Mutating a nanobody against an Actinomycetes diphosphokinase

The target is 2-amino-4-hydroxy-6-hydroxymethyldihydropteridine diphosphokinase from Actinomycetes.

Target sequence: MTEPGHRDLLTRPPGTHVPFVLALGANLGEPLTTLRRAVADLRTAPGVGSLRVSPLARTAPVLAPGQAPQPDYLNAVVLGTTTLAPLALLELGRRLETAYHRRRAERWGARTLDVDVITVGDLVVDDPELTLPHPRAHLRAFVLAPWARTDPGAVLPGPDGGPVAELAARAADWDSLHWLGTDWLTGEVQGTAPARPAGGRP

Starting nanobody, numbered sequentially along the chain: QVQLQESGGGLVQPGGSLRLSCAASGFPFSSLPLRWYRQAPGEEREFVAFIIGSFGSINYADSVKGRFTISRDNGKNTLYLQMNSLKPEDTAVYFCVARNEEINPSWGQGTQVTVSS

This is the structural model for those sequences.
């Protein structure tokens, strides 16, 4: 049995550059603008580099029975390398989320940027502050599919892991994910405006 | 672009059987992840089964396990759903859908299955 990693692995800088995967999501306010700014901020953040940004996807929200409709999400993943300890990378993500919560009055009730740390190297750690890999990554096509398009040979570590493309195809949200484009960081992107509440069927 | 056409639906008595077909064109079929969904009137679309050709994985919704069998014939570019021991609650429009991680999903137009006496 491979033990989950020790908490020291989350607080210790790795001493070299290690790969990471972050998942970005937004569905309120101006989600495309939010994601573009988050990527720009990541590109200038100390301790991260070699960034590769996935194609942009639109996905349906997961709604509980009787829940009111919500706007579709825009999703992307960012691959890169880091010299930060895993908890420092998590804190970087939290700072990005906070920045977009507070930028304008319109964003108070409509903010959201979600930044999830998916992997840091091959670490497998079950910790209350940060679980690696992200505990639900293996179930989410909105993480796995962009990751597979960016790194076709990617493997999710840990007991629920495996080839990322295979996990994506099994995910419940696999068929709700729609690609919007690969060069989405600048210029026009079609289909990013908040959708009317989903009631559509094929 | 993938084009999908379902067929094989119809009216059947409880306990009966039907085999649905989904003919595919416009894309390499043999490794394409394929799924069946169904939608009853006034209900949301429900997952029924998937087959992932490259990996050999097959899975079913709990409500159809043991009664439905998904299969594919790569020589005919056709996905099948064999439905046995049909119940009134299986009444729905059945859809096939195809995609991989590089393309957007393509849906067929659906085929109606009605189970009633």
């Amino acid at each position: 049995m491979t033990e989950p990693g020790h908490r020291d692995l989350l607080t210790r800088p790795p001493g070299t550059h290690v790969p990471f995967v972050l998942a970005l999501g937004a569905n309120l306010g101006e989600p495309l603008t939010t994601l573009r700014r988050a990527v720009a901020d990541l590109r200038t953040a100390p301790g991260v580099g070699s960034l590769r940004v996935s194609p942009l996807a639109r996905t349906a929200p997961v709604l509980a029975p009787g829940q009111a409709p919500q706007p579709d999400y825009l999703n992307a993943v960012v691959l890169g390398t880091t010299t930060l300890a895993p908890l420092a990378l998590l804190e970087l993500g939290r700072r990005l989320e906070t920045a977009y919560h507070r930028r304008r009055a319109e964003r108070w009730g409509a903010r959201t940027l979600d930044v999830d740390v998916i992997t840091v190297g091959d670490l497998v750690v079950d910790d209350p502050e940060l679980t690696l890999p992200h505990p639900r990554a293996h179930l989410r096509a909105f993480v796995l599919a962009p990751w597979a398009r960016t790194d076709p040979g990617a493997v999710l570590p840990g007991p629920d892991g495996g080839p990322v493309a295979e996990l994506a195809a099994r995910a419940a949200d696999w068929d709700s994910l729609h690609w919007l484009g690969t060069d989405w960081l600048t210029g026009e992107v079609q289909g990013t405006a908040p959708a009317r509440p989903a009631g559509g069927r094929p | 672009q993938v084009q999908l056409q379902e067929s094989g639906g119809g009216l059947v008595q409880p306990g009966g059987s039907l085999r649905l077909s989904c003919a595919a064109s416009g894309f390499p079929f043999s490794s394409l992840p394929l799924r069946w969904y169904r939608q009853a009137p006034g209900e949301e679309r429900e997952f029924v089964a998937f087959i992932i050709g490259s990996f050999g994985s097959i899975n079913y919704a709990d409500s159809v396990k043991g009664r439905f069998t998904i299969s594919r014939d790569n020589g005919k570019n056709t996905l099948y759903l064999q439905m046995n021991s049909l119940k009134p609650e299986d009444t729905a429009v059945y859809f096939c859908v195809a995609r991989n991680e590089e393309i957007n999903p393509s849906w067929g137009q659906g085929t109606q299955v009605t189970v009633s006496s």

Every structure and every effect on binding described here comes from computation rather than experiment.

Problem 1. With S54L in the binder's CDR2, is predicted binding tightened or loosened?

Solution. Greatly loosened, by the look of it. S54 has no stable contact with the target, and the leucine variant cannot be placed reliably, so the contacts do not explain the loss.

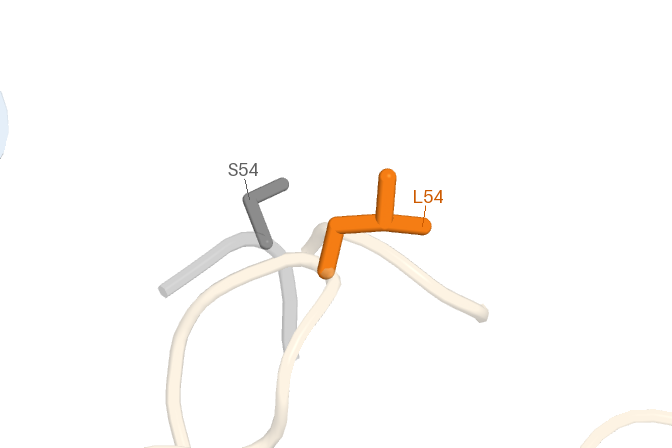
S54L overlaid on the earlier pose, with the old side chain gray and the new one orange; target residues, blue in other close-ups, are too distant to draw. Each close-up shows one of several predicted models, with close polar atoms joined by dashes; some don't hold up in repeat predictions, and the text doesn't count them.

Problem 2. Does N104H, in CDR3, reduce how well the binder is predicted to hold the target?

Solution. Yes, the modelled hold is much reduced. N104 lies against the target's strand residues H178 and W179 and hydrogen-bonds to the W179 backbone. Histidine gives no dependable complex, perhaps because its ring cannot reproduce the small amide's bonding geometry.

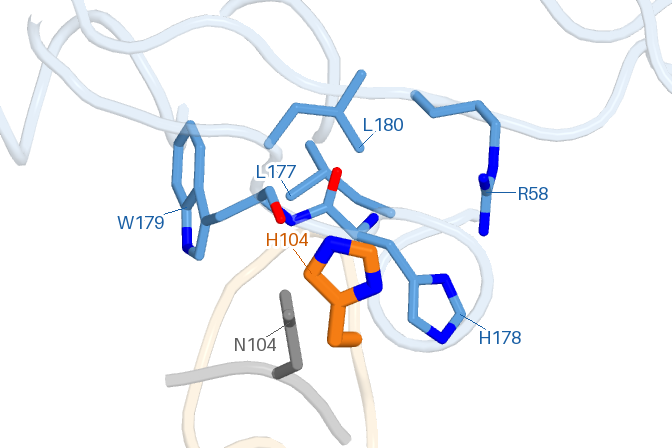
N104H overlaid on the earlier pose, near target L177, H178 and W179.

Problem 3. How would you characterise the impact of N100R, in CDR3, on the bound state?

Solution. The predicted bound state is strongly destabilised. N100 only grazes target W174, yet arginine leaves the binder's placement uncertain. So faint a contact does not account for the result.

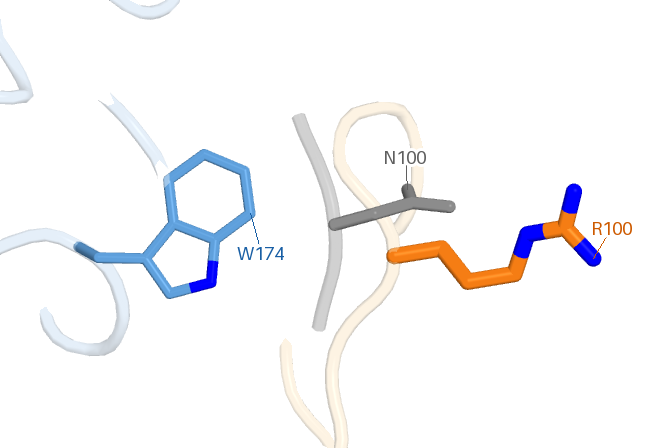
N100R beside target W174.

Problem 4. Is predicted binding stronger or weaker for F50E, in CDR2?

Solution. Much weaker. F50 rests against R170 on a target helix. Glutamate could in principle pair with that arginine, but no convincing bound arrangement emerges. This position may tolerate a charge poorly.

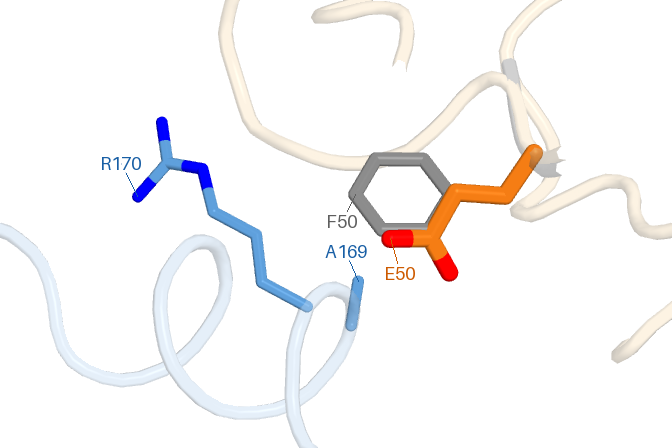
F50E overlaid on the earlier pose, near target A169 and R170.

Problem 5. Does N100A tighten or loosen binding in the model?

Solution. It loosens predicted binding sharply. The light contact with target W174 gives way to an unresolved complex. Since both arginine and alanine fare badly, asparagine may help shape CDR3.

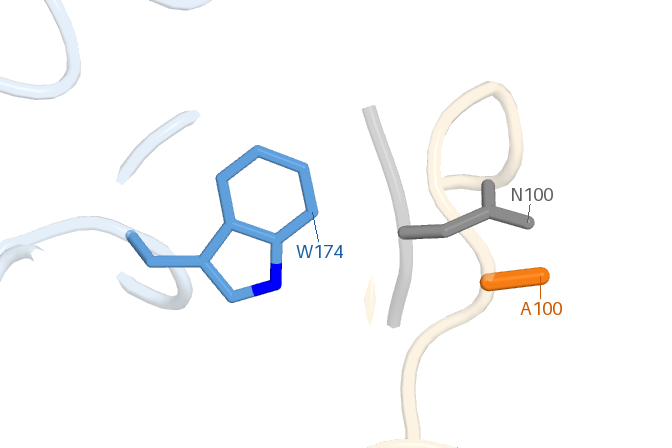
N100A beside target W174.

Problem 6. Is the binder's expected hold reduced by F50L?

Solution. No, the predicted hold becomes firmer. Leucine gives up phenylalanine's packing against target R170 and finds no lasting replacement, so the contacts do not explain the gain. A smaller, still hydrophobic side chain may fit the binder's own surface better. F50L is carried forward into the best design so far.

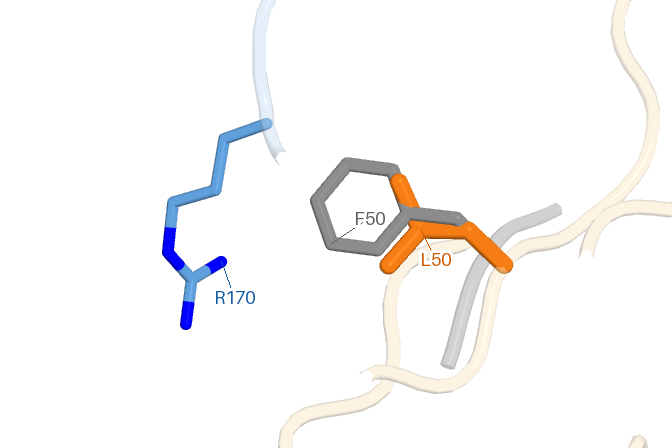
F50L beside target R170.

Problem 7. What does R99K, in CDR3, do to the bound state?

Solution. It greatly destabilises the modelled complex. R99 packs against target W174 and L177 and hydrogen-bonds to their backbones, whereas the lysine variant has no clear binding position. Lysine keeps the charge, which suggests that arginine's reach and branched hydrogen-bonding head are what matter.

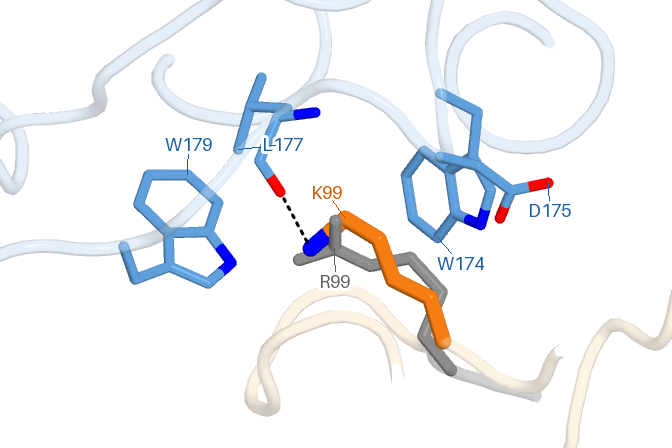
R99K with target W174, D175, L177 and W179.

Problem 8. Pick the word for the N104T variant's predicted binding: stronger or weaker?

Solution. Weaker, by a wide margin. Asparagine engages target H178 and W179, but threonine yields no trustworthy complex. Although polar, it is shorter and branched, and may be unable to reach the W179 backbone.

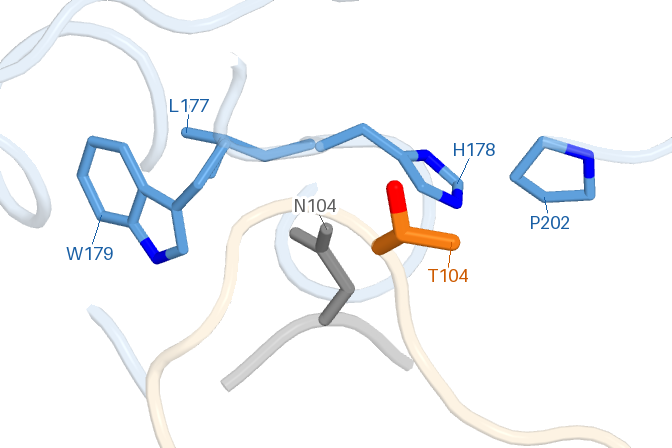
N104T overlaid on the earlier pose, near target L177, H178, W179 and P202.

Problem 9. With P105N in CDR3, is computed binding tightened or loosened?

Solution. Loosened a great deal, it appears. P105 sits against target H178, and with asparagine the binder cannot be positioned with confidence. Proline restricts the backbone, so it may brace the loop beside the binder's N104.

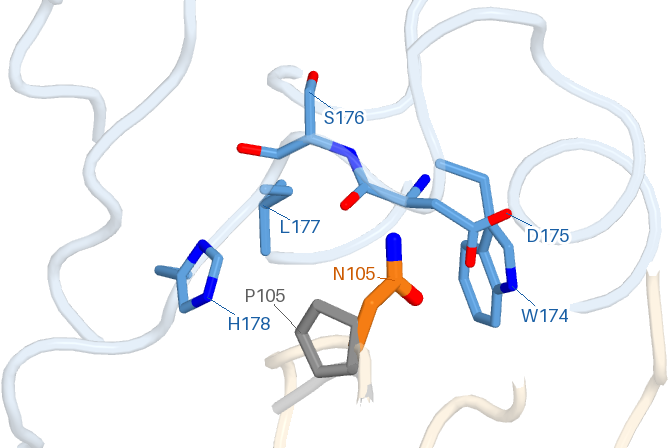
P105N overlaid on the earlier pose, near target residues W174 to H178.

Problem 10. Does E101L, in CDR3, lessen the binder's predicted grip?

Solution. No, the modelled grip becomes far firmer. E101 packs against target W174 and uses its backbone to hydrogen-bond to target W179. Leucine keeps both interactions and adds packing against the target's helical A145, A148 and R149.

Alanine methyl groups, a tryptophan ring and an arginine's hydrocarbon stem offer a largely nonpolar surface, which probably suits leucine better than a carboxylate that prefers water. E101L joins F50L in the best design so far.

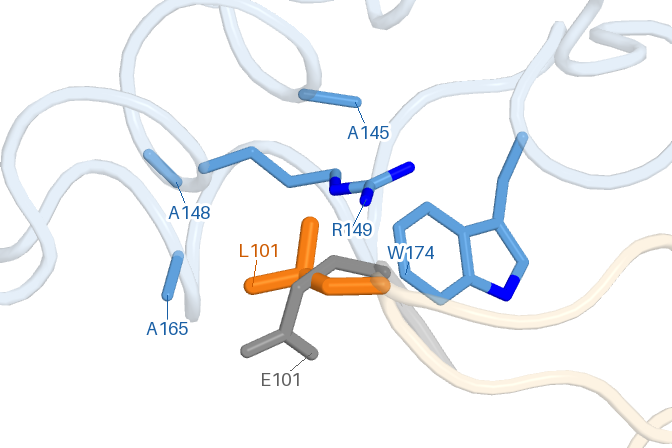
E101L among target A145, A148, R149, A165 and W174.

Problem 11. How does P105L affect the bound state?

Solution. The computed bound state is heavily destabilised. Leucine lies against target D175 instead of H178. The binder's R35 gains packing against D175 but loses its hydrogen bond to the target's A171 backbone, while binder P33 and V97 lose their packing against target W174 and D175, respectively. Such scattered changes support the idea that proline keeps the interface aligned.

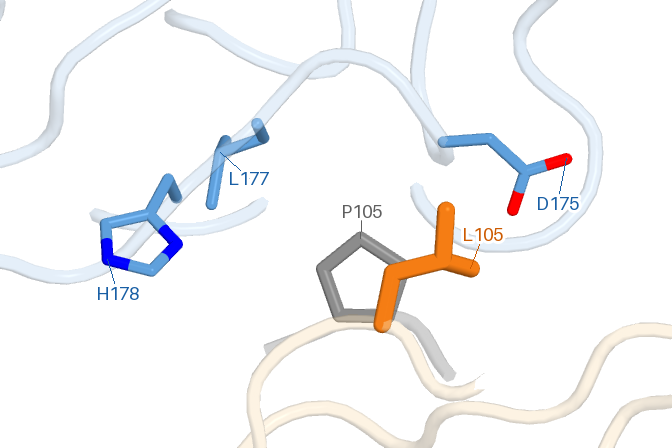
P105L with target D175, L177 and H178.

Problem 12. Which describes predicted binding with P33H, in CDR1: stronger or weaker?

Solution. Stronger. Histidine meets the same target residues as proline, A169 and W174, and its flat ring may cover them better. Elsewhere, binder F55 gains packing against target E166 and binder E102 forms a salt bridge with target R149, while binder S57 loses a hydrogen bond to target R170. Some of the benefit may therefore be indirect. P33H is kept alongside F50L and E101L.

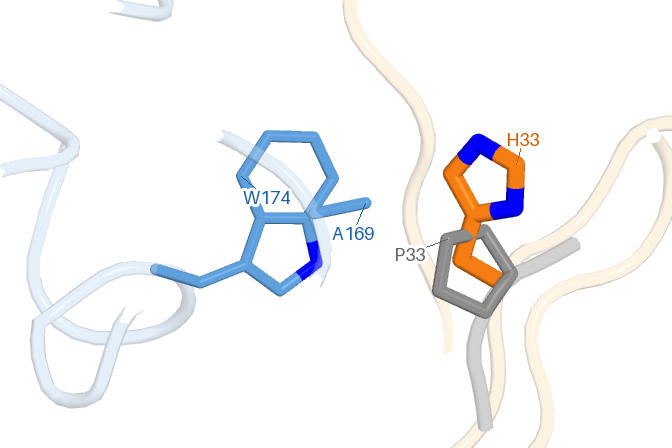
P33H with target A169 and W174.

Problem 13. Is modelled binding tightened or loosened by I103L, in CDR3?

Solution. Seemingly neither. Both side chains merely brush target W179, so moving the branch point probably changes little at the interface. The best design so far retains I103.

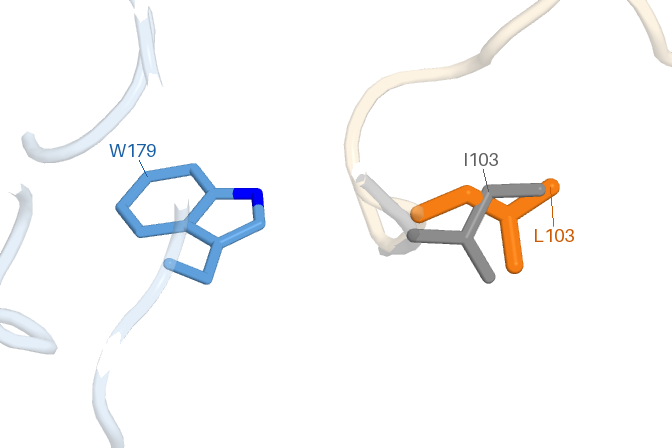
I103L beside target W179.

Problem 14. Does I52L, in CDR2, reduce the expected hold on the target?

Solution. No, the predicted hold is about the same. Isoleucine contacts target A169 and R170, while leucine keeps only A169. Packing against R170 from here seems dispensable, but the mutation is not adopted.

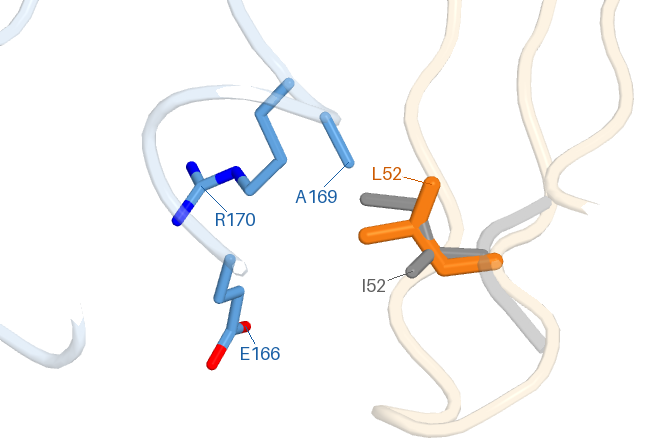
I52L with target E166, A169 and R170.

Problem 15. What is the impact of N104R on the bound state?

Solution. It is predicted to be severely destabilised. Asparagine's fit against target H178 and W179 gives way to no reliable arrangement. Arginine has hydrogen-bond donors but is probably too long to use them here. Together with histidine and threonine, it points to a need for precise geometry.

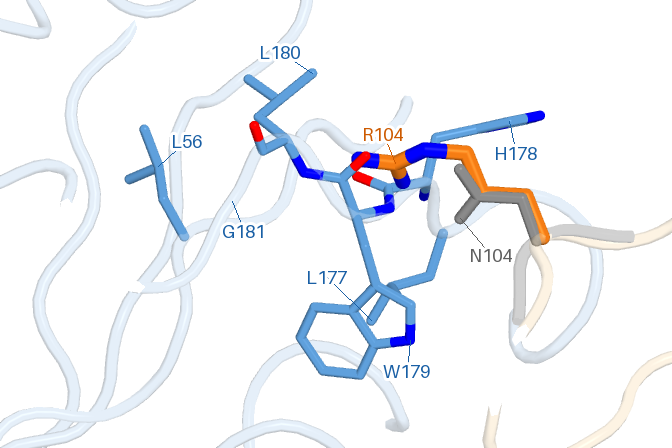
N104R overlaid on the earlier pose, near target L56 and L177 to G181.

Problem 16. Is the H33L variant's computed binding stronger or weaker?

Solution. Weaker. Leucine only skims target A169 and W174, where histidine packs closely. Binder F55 also loses its contact with target E166, although binder S57 regains its hydrogen bond to target R170. Shape seems to matter more here than hydrophobicity alone, and H33 stays.

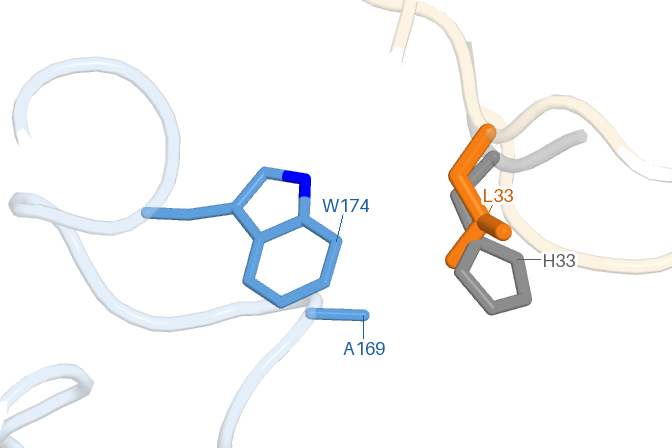
H33L with target A169 and W174.

Problem 17. With L50P, is predicted binding tightened or loosened?

Solution. Loosened, by the look of it. Leucine's marginal contact with target R170 disappears, and added packing between binder F95 and target P202 does not compensate. Proline lacks a backbone NH and may distort the binder's strand here, though the contacts alone do not establish a cause.

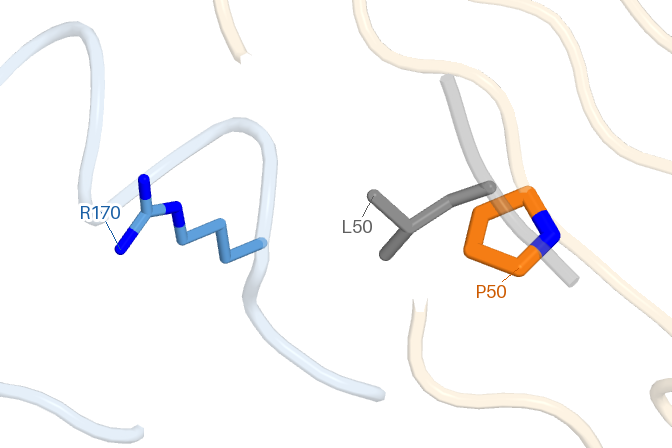
L50P beside target R170.

Problem 18. Does R99N reduce how well the binder holds on in the model?

Solution. Yes, the predicted hold is greatly reduced. Asparagine keeps the packing and backbone hydrogen bond with target W174 and adds a bond to target D175, but no longer engages target L177. Binder E102 also loses its salt bridge to target R149, while binder S57 gains a bond to target R170. As with lysine, the likely lesson is that this site needs both arginine's length and its broad head.

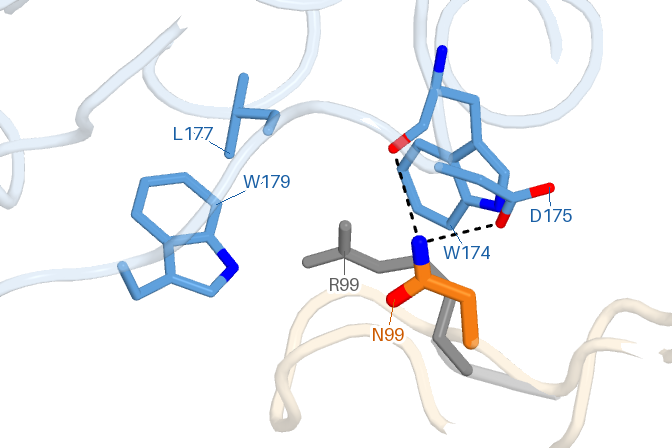
R99N with target W174, D175, L177 and W179.

The best design overall comes from step 12 and carries P33H, F50L and E101L. It is predicted to bind far better than the start, with a confidently modelled interface.

Final sequence: QVQLQESGGGLVQPGGSLRLSCAASGFPFSSLHLRWYRQAPGEEREFVALIIGSFGSINYADSVKGRFTISRDNGKNTLYLQMNSLKPEDTAVYFCVARNLEINPSWGQGTQVTVSS

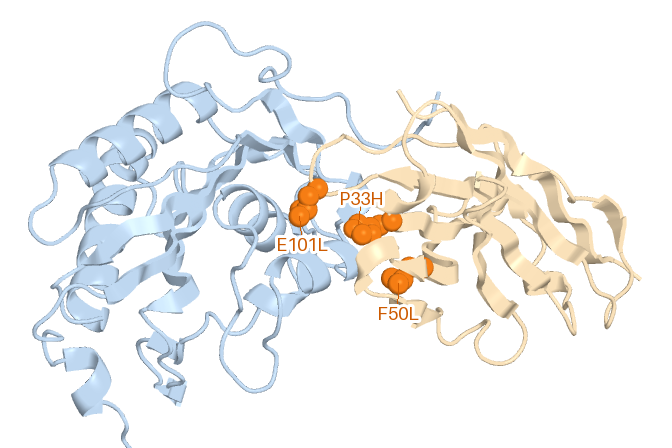
The final complex, with the target pale blue, the binder pale orange and the mutated side chains as orange spheres.

The predictions favor a binder that surrounds target W174 and hydrogen-bonds to the nearby backbone. In CDR3, that means arginine at 99 to reach target W174 and L177, asparagine at 104 for target W179, and proline at 105 against target H178. The largest gain comes from hydrophobic leucine at 101, which in the final design meets target A145, A148, R149, A165 and W174, while the neighbouring binder residue E102 pairs with R149.

Outside CDR3, the predictions favor histidine at 33, against target A169 and W174, and leucine at 50. Binder R35, Y37 and V97 engage target D175 through a salt bridge, a hydrogen bond and packing, respectively, and binder F55 rests against target E166, though no step tests these positions. Isoleucine and leucine serve about equally at 52 and 103.

The predictions argue against replacing binder R99, N104 or P105, even by a swap as mild as R99K, and against glutamate or proline at 50 and leucine at 33. They also favor keeping binder S54 and N100, which show that a residue with little target contact is not necessarily free to change.